Nanobody design review: an Enterobacterales HTH lysR-type domain-containing protein

Target sequence: MKRPDYRTLQALDAVIRERGFERAAQKLCITQSAVSQRIKQLENMFGQPLLVRTVPPRPTEQGQKLLALLRRLNCWRKSGWAMNKPARRRCCCRWR

Starting nanobody (VHH) sequence: QVQLQESGGGLVQPGGSLRLSCIASGRTDGIDISGWFRQVPGKERTFVSGILWIFGITYYVNSVKGRFTISRDRAKNTVYLQMNSLKPEDTAVYYCAAFHAEDDADYWGQGTQVTVSS

The predicted pose of the binder on its target:
Amino acid sequence: MKRPDYRTLQALDAVIRERGFERAAQKLCITQSAVSQRIKQLENMFGQPLLVRTVPPRPTEQGQKLLALLRRLNCWRKSGWAMNKPARRRCCCRWR
Amino acid sequence: QVQLQESGGGLVQPGGSLRLSCIASGRTDGIDISGWFRQVPGKERTFVSGILWIFGITYYVNSVKGRFTISRDRAKNTVYLQMNSLKPEDTAVYYCAAFHAEDDADYWGQGTQVTVSS
Repeated sequence: MKRPDYRTLQALDAVIRERGFERAAQKLCITQSAVSQRIKQLENMFGQPLLVRTVPPRPTEQGQKLLALLRRLNCWRKSGWAMNKPARRRCCCRWR
Repeated sequence: QVQLQESGGGLVQPGGSLRLSCIASGRTDGIDISGWFRQVPGKERTFVSGILWIFGITYYVNSVKGRFTISRDRAKNTVYLQMNSLKPEDTAVYYCAAFHAEDDADYWGQGTQVTVSS
């Protein structure tokens, strides 16, 4: 099965948040080439670029959409509460 | 807007298998993420697995990784959870969830009981 998993999304997010491939690799405790491979795998599945290699790297429009979905999935991963409060438009990971 | 209906729960022995289904109806072309949660009586509903519809990117919590497989059938608007090597600890009500990004809202099914007991 060639489908990328959650780690490929994490790599994209880390490159944007850490403003670089080297810092993303350090944050994820993997090599820069592994970060690049994960992002390339994701872009191959998407069929188009998900980031622009400016300084710092920036997401494309499609990269932004995918990162928004990752944020929602992260809220689900951490959710044990607020199932019946969707109108609170904030990420559930901030609840207590 | 979006209605979800689970099926496939039941009673199974430890080590057995079940396949849950979640059929979506309504405004289904805007569903971006589907997933499964489970709830044990007296405890909060917890995340089990998720899938991004457009790419098939999956996530599993550690306790089910390698045993459970989430998948989707776009033509049928259905999400599946194949549960193998079931343990008594997997006993719970399983809920299907869908995130509709345009609505900025989660939708939920009614739940299906899974019981793993010898």

The target is an HTH lysR-type domain-containing protein from Enterobacterales, possibly a single domain of it. The starting binder covers a helical face formed by target Leu69, Arg72, Leu73, Trp76 and Arg77, while its CDR2 reaches target Phe46 and the N-terminal stretch from Pro4 to Leu9. Numbering is sequential along each chain, not by an antibody scheme. All structures and binding outcomes here are computed, not measured. Each step mutates the working design, meaning the best binder so far.

1. The mutations p.Gly56Ser + p.Ala97Val change a CDR2 glycine without a stable contact and a CDR3 alanine resting on target Trp76. With both in place, predicted binding stays level, and neither is kept. Val97 still meets Trp76 and Ser56 grazes target Arg3, while nearby CDR2 residues lose target Asp5 and Leu66.

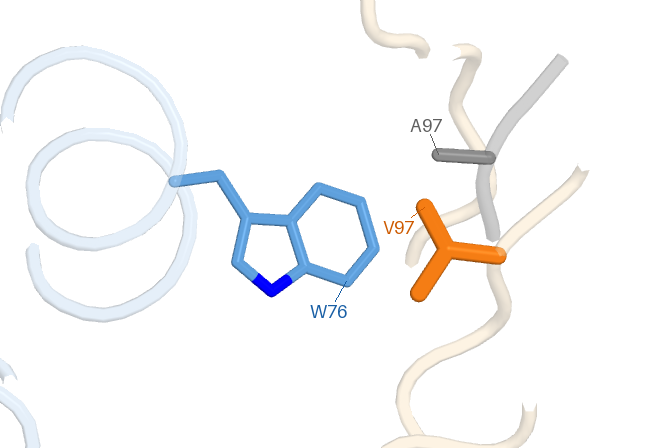
Close-up of p.Ala97Val at target Trp76, with the old side chain gray, the new one orange and the target residue blue. Dashes in these pictures mark polar contacts in a single prediction; the text counts only contacts that most of the models share.

2. In CDR3, p.Ala101Leu enlarges a residue that only brushes target Leu69. Predicted target engagement improves, and this becomes the working design. Leu101 lies against target Lys65 and Leu69, probably because the longer side chain reaches nonpolar surface that alanine leaves uncovered.

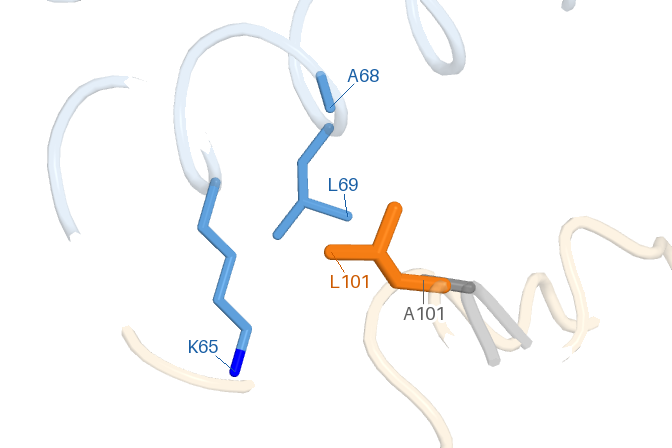
The p.Ala101Leu site beside target Lys65, Ala68 and Leu69.

3. Next comes p.Ile33Leu + p.Tyr59Asn. Ile33 in CDR1 touches target Leu69, Arg72, Leu73 and Trp76; Tyr59 in CDR2 touches target Tyr6 and Arg77, hydrogen bonding to the latter. Given this pair, the model expects better binding, and both carry forward. Leu33 keeps all but Leu69, which binder Leu52 now engages, and Asn59 preserves the hydrogen bond. The fit may be closer, but neither mutation can be credited alone.

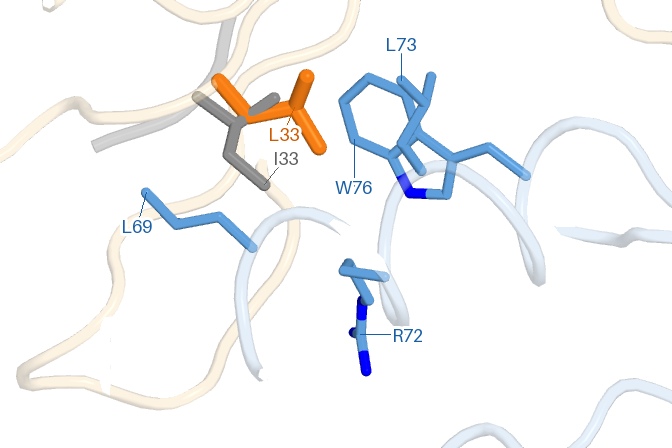
The p.Ile33Leu site among target Leu69, Arg72, Leu73 and Trp76.

4. The pair p.Leu33Phe + p.Leu101Gly replaces the CDR1 leucine against target Arg72, Leu73 and Trp76 and the CDR3 leucine against target Lys65 and Leu69. Here, modelled binding gets far worse, and the pair is dropped. Phe33 keeps the same partners, but Gly101 holds none and binder Ile54 leaves target Phe46. Lost packing and crowding at position 33 could both outweigh a new salt bridge from binder Asp104 to target Arg72.

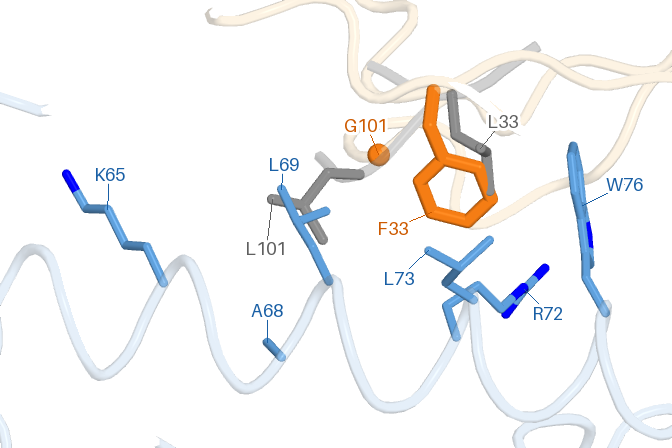
View of p.Leu33Phe + p.Leu101Gly with target Lys65, Ala68, Leu69, Arg72, Leu73 and Trp76.

5. In p.Phe55Trp + p.Ala105Ile, the old CDR2 ring rests on target Met45 and Phe46, and the CDR3 alanine has no consistent partner. With these in place, predicted binding falls, so neither stays. Trp55 reaches target Leu42, Phe46 and Leu66 and makes a backbone hydrogen bond with target Arg3, but binder Ile57 loses target Asp5. The larger ring may displace the loop; Ile105 remains unengaged.

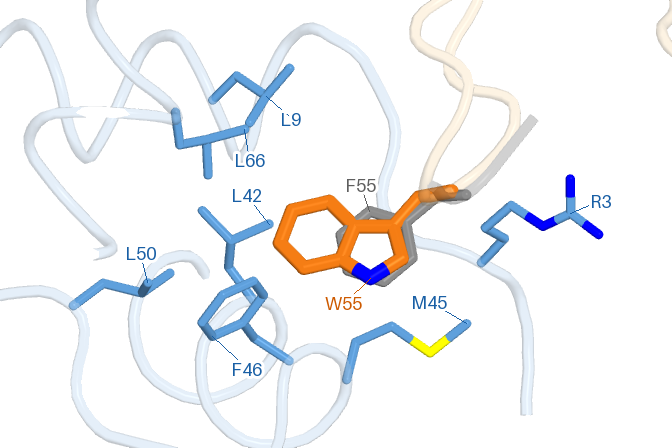
View of p.Phe55Trp with target Arg3, Leu9, Leu42, Met45, Phe46, Leu50 and Leu66.

6. The mutations p.Asp32Val + p.Asp103Tyr remove a CDR1 aspartate touching target Leu69 and a CDR3 aspartate with no lasting contact. Predicted engagement is reduced, and both are discarded. Val32 still touches Leu69 and Tyr103 finds no partner, while binder Leu101 loses target Lys65 and Leu69. Either aspartate may help position the loops.

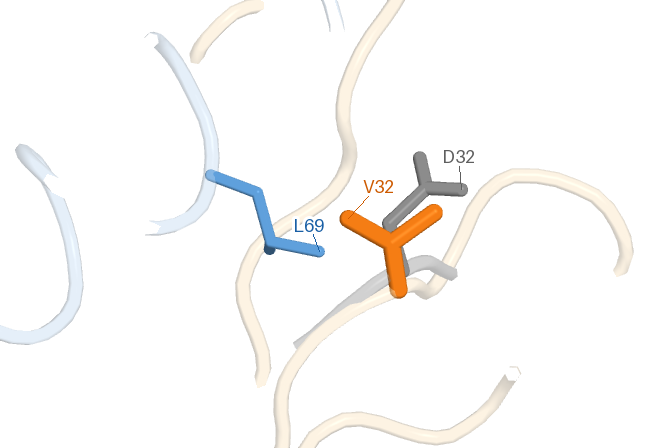
The p.Asp32Val site beside target Leu69.

7. This step takes p.Ala105Ile alone, at the unengaged CDR3 position. Given this mutation, expected binding is about unaltered, and the working design stands. Ile105 again makes no stable contact, which points to Trp55 as the likely liability in step 5.

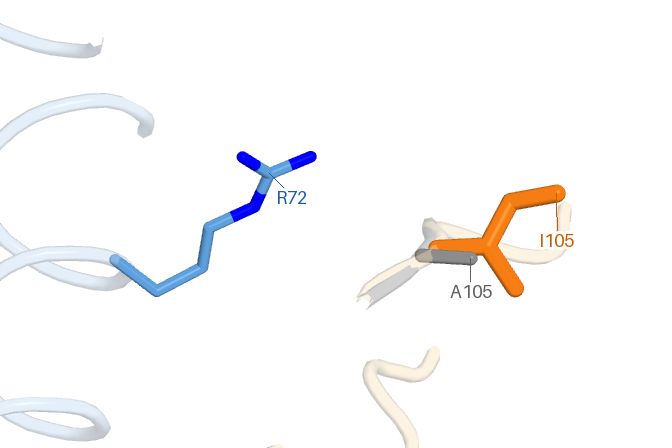
View of p.Ala105Ile with target Arg72.

8. Also in CDR3, p.Asp104Leu replaces an aspartate with no regular target partner. Modelled binding stays about where it was, and Asp104 is retained. Leu104 merely skims target Ala87 and Arg88, apparently burying too little to matter.

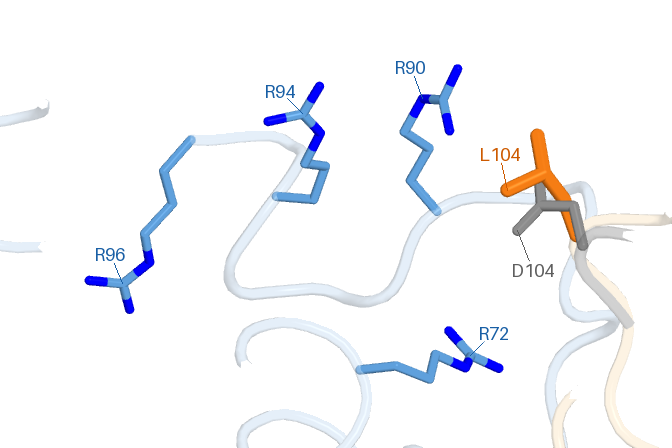
View of p.Asp104Leu with target Arg72, Arg90, Arg94 and Arg96.

9. In CDR2, p.Leu52Ile + p.Phe55Ile changes the leucine on target Leu69 and the ring on target Met45 and Phe46. With both in place, predicted binding rises, giving a new working design. Ile52 keeps Leu69, while Ile55 keeps Phe46 and trades Met45 for target Pro4. Compact, branched side chains seem to suit this patch, though their separate contributions are unknown.

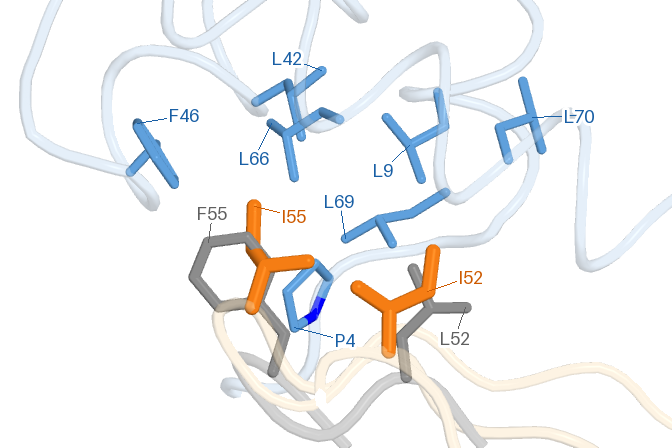
View of p.Leu52Ile + p.Phe55Ile with target Pro4, Leu9, Leu42, Phe46, Leu66, Leu69 and Leu70.

10. The CDR1 mutation p.Ser34Gly trims a residue that grazes target Trp76. Predicted engagement is comparable to that of the working design, which keeps its serine. Gly34 grazes the same ring, suggesting that the hydroxyl adds little.

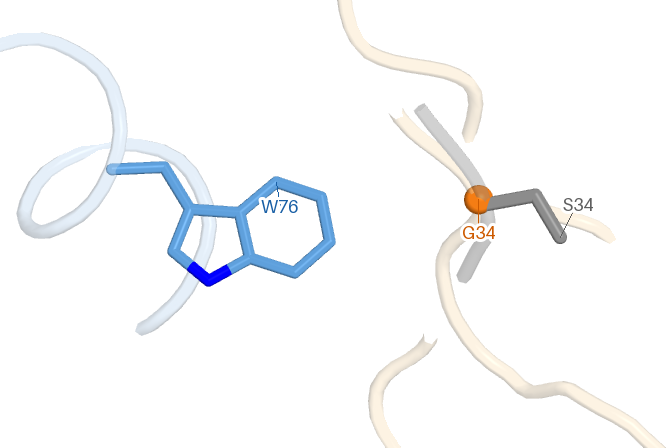
The p.Ser34Gly site beside target Trp76.

11. In CDR3, p.Leu101Trp replaces the leucine lying on target Lys65 and Leu69. Given tryptophan, the model expects diminished binding, so leucine stays. Trp101 touches target Lys65 and Ala68 but gives up Leu69, probably because the broad ring cannot settle where leucine does.

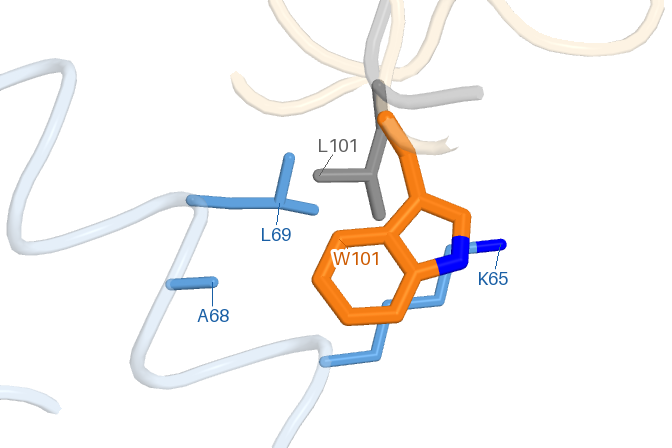
The p.Leu101Trp site beside target Lys65, Ala68 and Leu69.

12. The pair p.Leu33Tyr + p.Ile55Phe alters the CDR1 contact with target Arg72, Leu73 and Trp76 and the CDR2 contact with target Pro4 and Phe46. For this pair, predicted binding gets far worse, and it is dropped. No reliable bound arrangement emerges, so contacts cannot explain the result. Earlier designs accommodate Phe55, making Tyr33 the likelier, though unproven, cause.

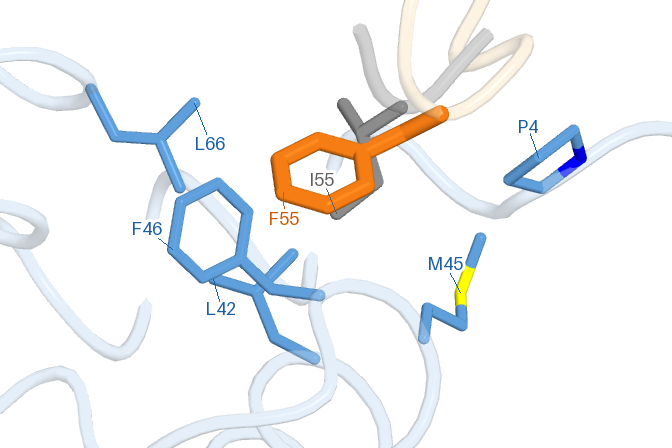
View of p.Ile55Phe with target Pro4, Leu42, Met45, Phe46 and Leu66.

13. The mutation p.Ile52Val removes one carbon from the CDR2 residue on target Leu69. With valine in place, predicted binding falls, and isoleucine is retained. Val52 only brushes target Leu9 and Leu69, so it appears too short to fill the space.

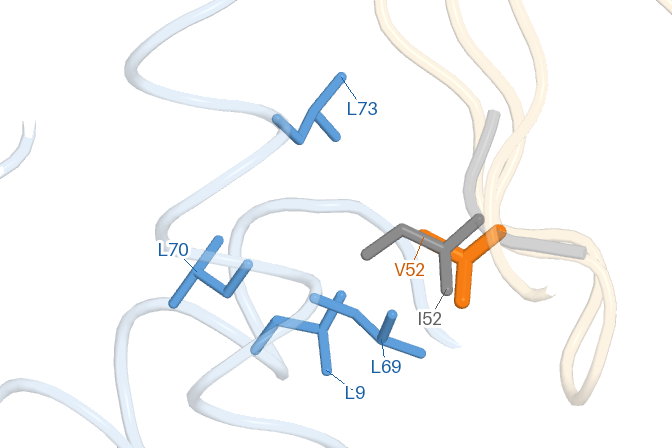
The p.Ile52Val site among target Leu9, Leu69, Leu70 and Leu73.

14. Next is p.Leu33Glu + p.Ile57Ala. Leu33 meets target Arg72, Leu73 and Trp76, and Ile57 in CDR2 spans target Pro4, Asp5, Tyr6 and Leu9. Predicted engagement is greatly reduced, and neither is kept. Glu33 adds target Leu69, and binder Ile52 and Leu101 each gain a partner, but Ala57 just grazes Pro4 and Leu9, and binder Asp106 loses its hold on Trp76. Burying a charge and removing the isoleucine's packing are both plausible costs.

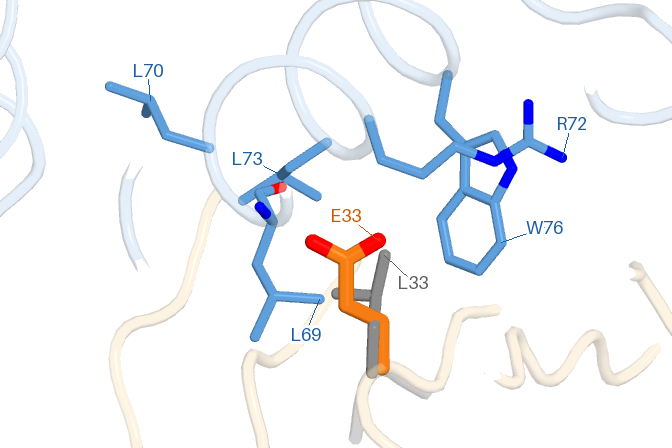
The p.Leu33Glu site among target Leu69, Leu70, Arg72, Leu73 and Trp76.

15. In CDR2, p.Ile52Trp + p.Ile54Tyr replaces isoleucines on target Leu69 and Phe46, respectively. Given these rings, the model expects much weaker binding, and both are discarded. Trp52 contacts target Leu9, Leu66, Leu69, Leu70 and Leu73, yet Tyr54 has no stable partner and binder Ile57 loses target Tyr6. The added bulk may lever the rest of the loop away.

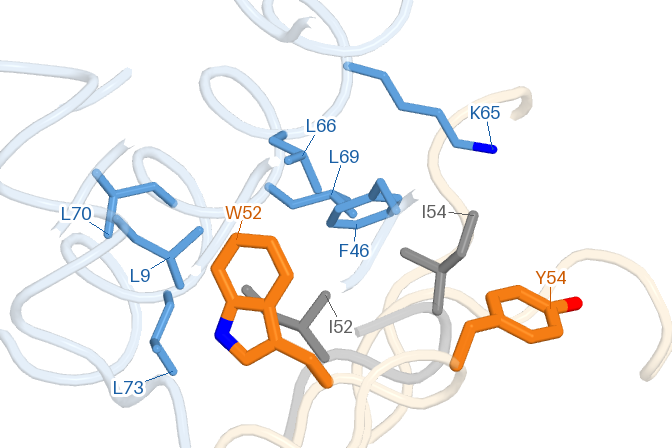
View of p.Ile52Trp + p.Ile54Tyr with target Leu9, Phe46, Lys65, Leu66, Leu69, Leu70 and Leu73.

16. The CDR3 mutation p.Ala98Gln lengthens a residue in marginal contact with target Trp76. Modelled binding stays roughly where it was, and alanine remains. Gln98 touches Trp76 just as lightly, so its extra atoms probably lie outside the interface.

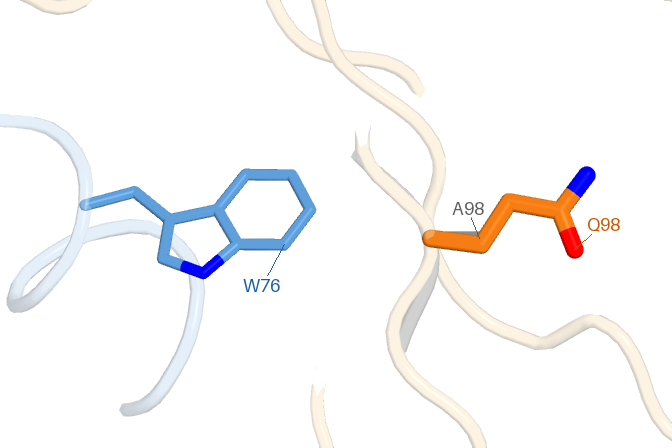
The p.Ala98Gln site beside target Trp76.

17. In p.Asn59Arg + p.Phe99Tyr, the old CDR2 asparagine touches target Tyr6 and hydrogen bonds to target Arg77, while the CDR3 phenylalanine covers target Leu69, Arg72 and Trp76. With both mutations in place, predicted binding stays level, and neither is adopted. Tyr99 keeps the same partners. Arg59 hydrogen bonds to Tyr6 and lies against target Tyr6, Leu73 and Arg77, where repulsion between the arginines may offset the added contact.

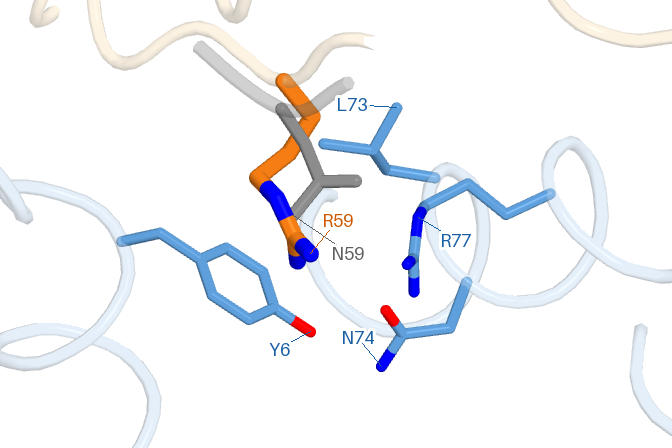
View of p.Asn59Arg with target Tyr6, Leu73, Asn74 and Arg77.

18. The pair p.Asp32Pro + p.Thr58Ile changes the CDR1 aspartate on target Leu69 and a CDR2 threonine that skims target Tyr6. Predicted engagement is reduced, and the working design stands. Pro32 keeps Leu69, Ile58 brushes target Arg3 and binder Ile52 gains target Leu73, but binder Leu101 loses Leu69. This echoes step 6 and hints that Asp32 helps seat Leu101, although neither step isolates it.

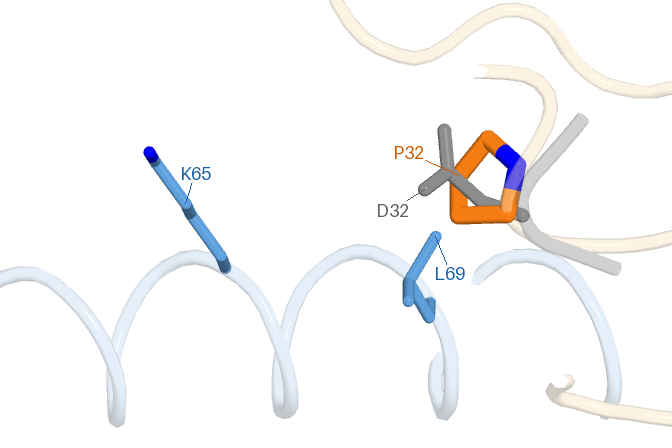
The p.Asp32Pro site with target Lys65 and Leu69.

The best design overall comes from step 9 and carries p.Ile33Leu + p.Leu52Ile + p.Phe55Ile + p.Tyr59Asn + p.Ala101Leu. Its predicted binding is far better than that of the start, with moderate confidence in the modelled interface.

Final sequence: QVQLQESGGGLVQPGGSLRLSCIASGRTDGIDLSGWFRQVPGKERTFVSGIIWIIGITNYVNSVKGRFTISRDRAKNTVYLQMNSLKPEDTAVYYCAAFHLEDDADYWGQGTQVTVSS

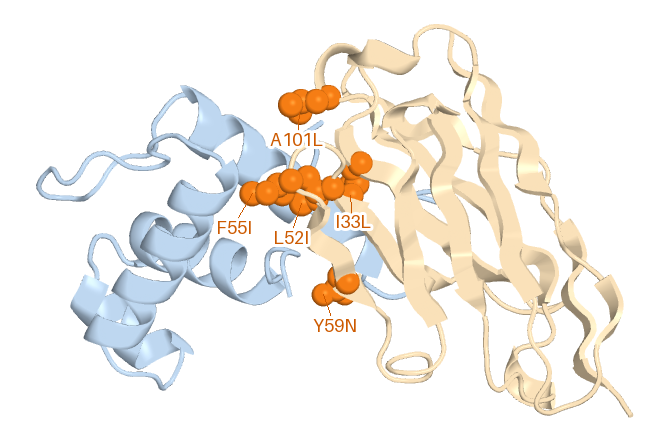
The whole final complex, with the target pale blue, the binder pale orange and side chains that differ from the start as orange spheres.

The predictions favor a closely fitted hydrophobic surface over target Leu69, Leu73 and Trp76. Binder Leu33, Ala97 and Phe99, with framework Phe37 and Phe47, surround Trp76, and binder Asp106 hydrogen bonds to it while forming a salt bridge with target Arg72. At binder position 101, leucine does better than alanine or tryptophan. In CDR2, the favored design has isoleucines at 52, 54, 55 and 57, covering target Leu69, Phe46 and the N-terminal stretch, and a polar Asn59 for target Arg77.

The predictions disfavor valine at binder position 52 and tryptophan at 101 or, by inference, 55. Paired mutations also caution, less directly, against aromatic or acidic residues at 33, large rings at 52 and 54, shortening Ile57 or Leu101, and replacing Asp32. The mutations tried at peripheral positions 34, 98, 104 and 105 make little difference. Overall, the models prefer medium-sized aliphatic side chains that leave their neighbors seated over larger ones that simply touch more of the target.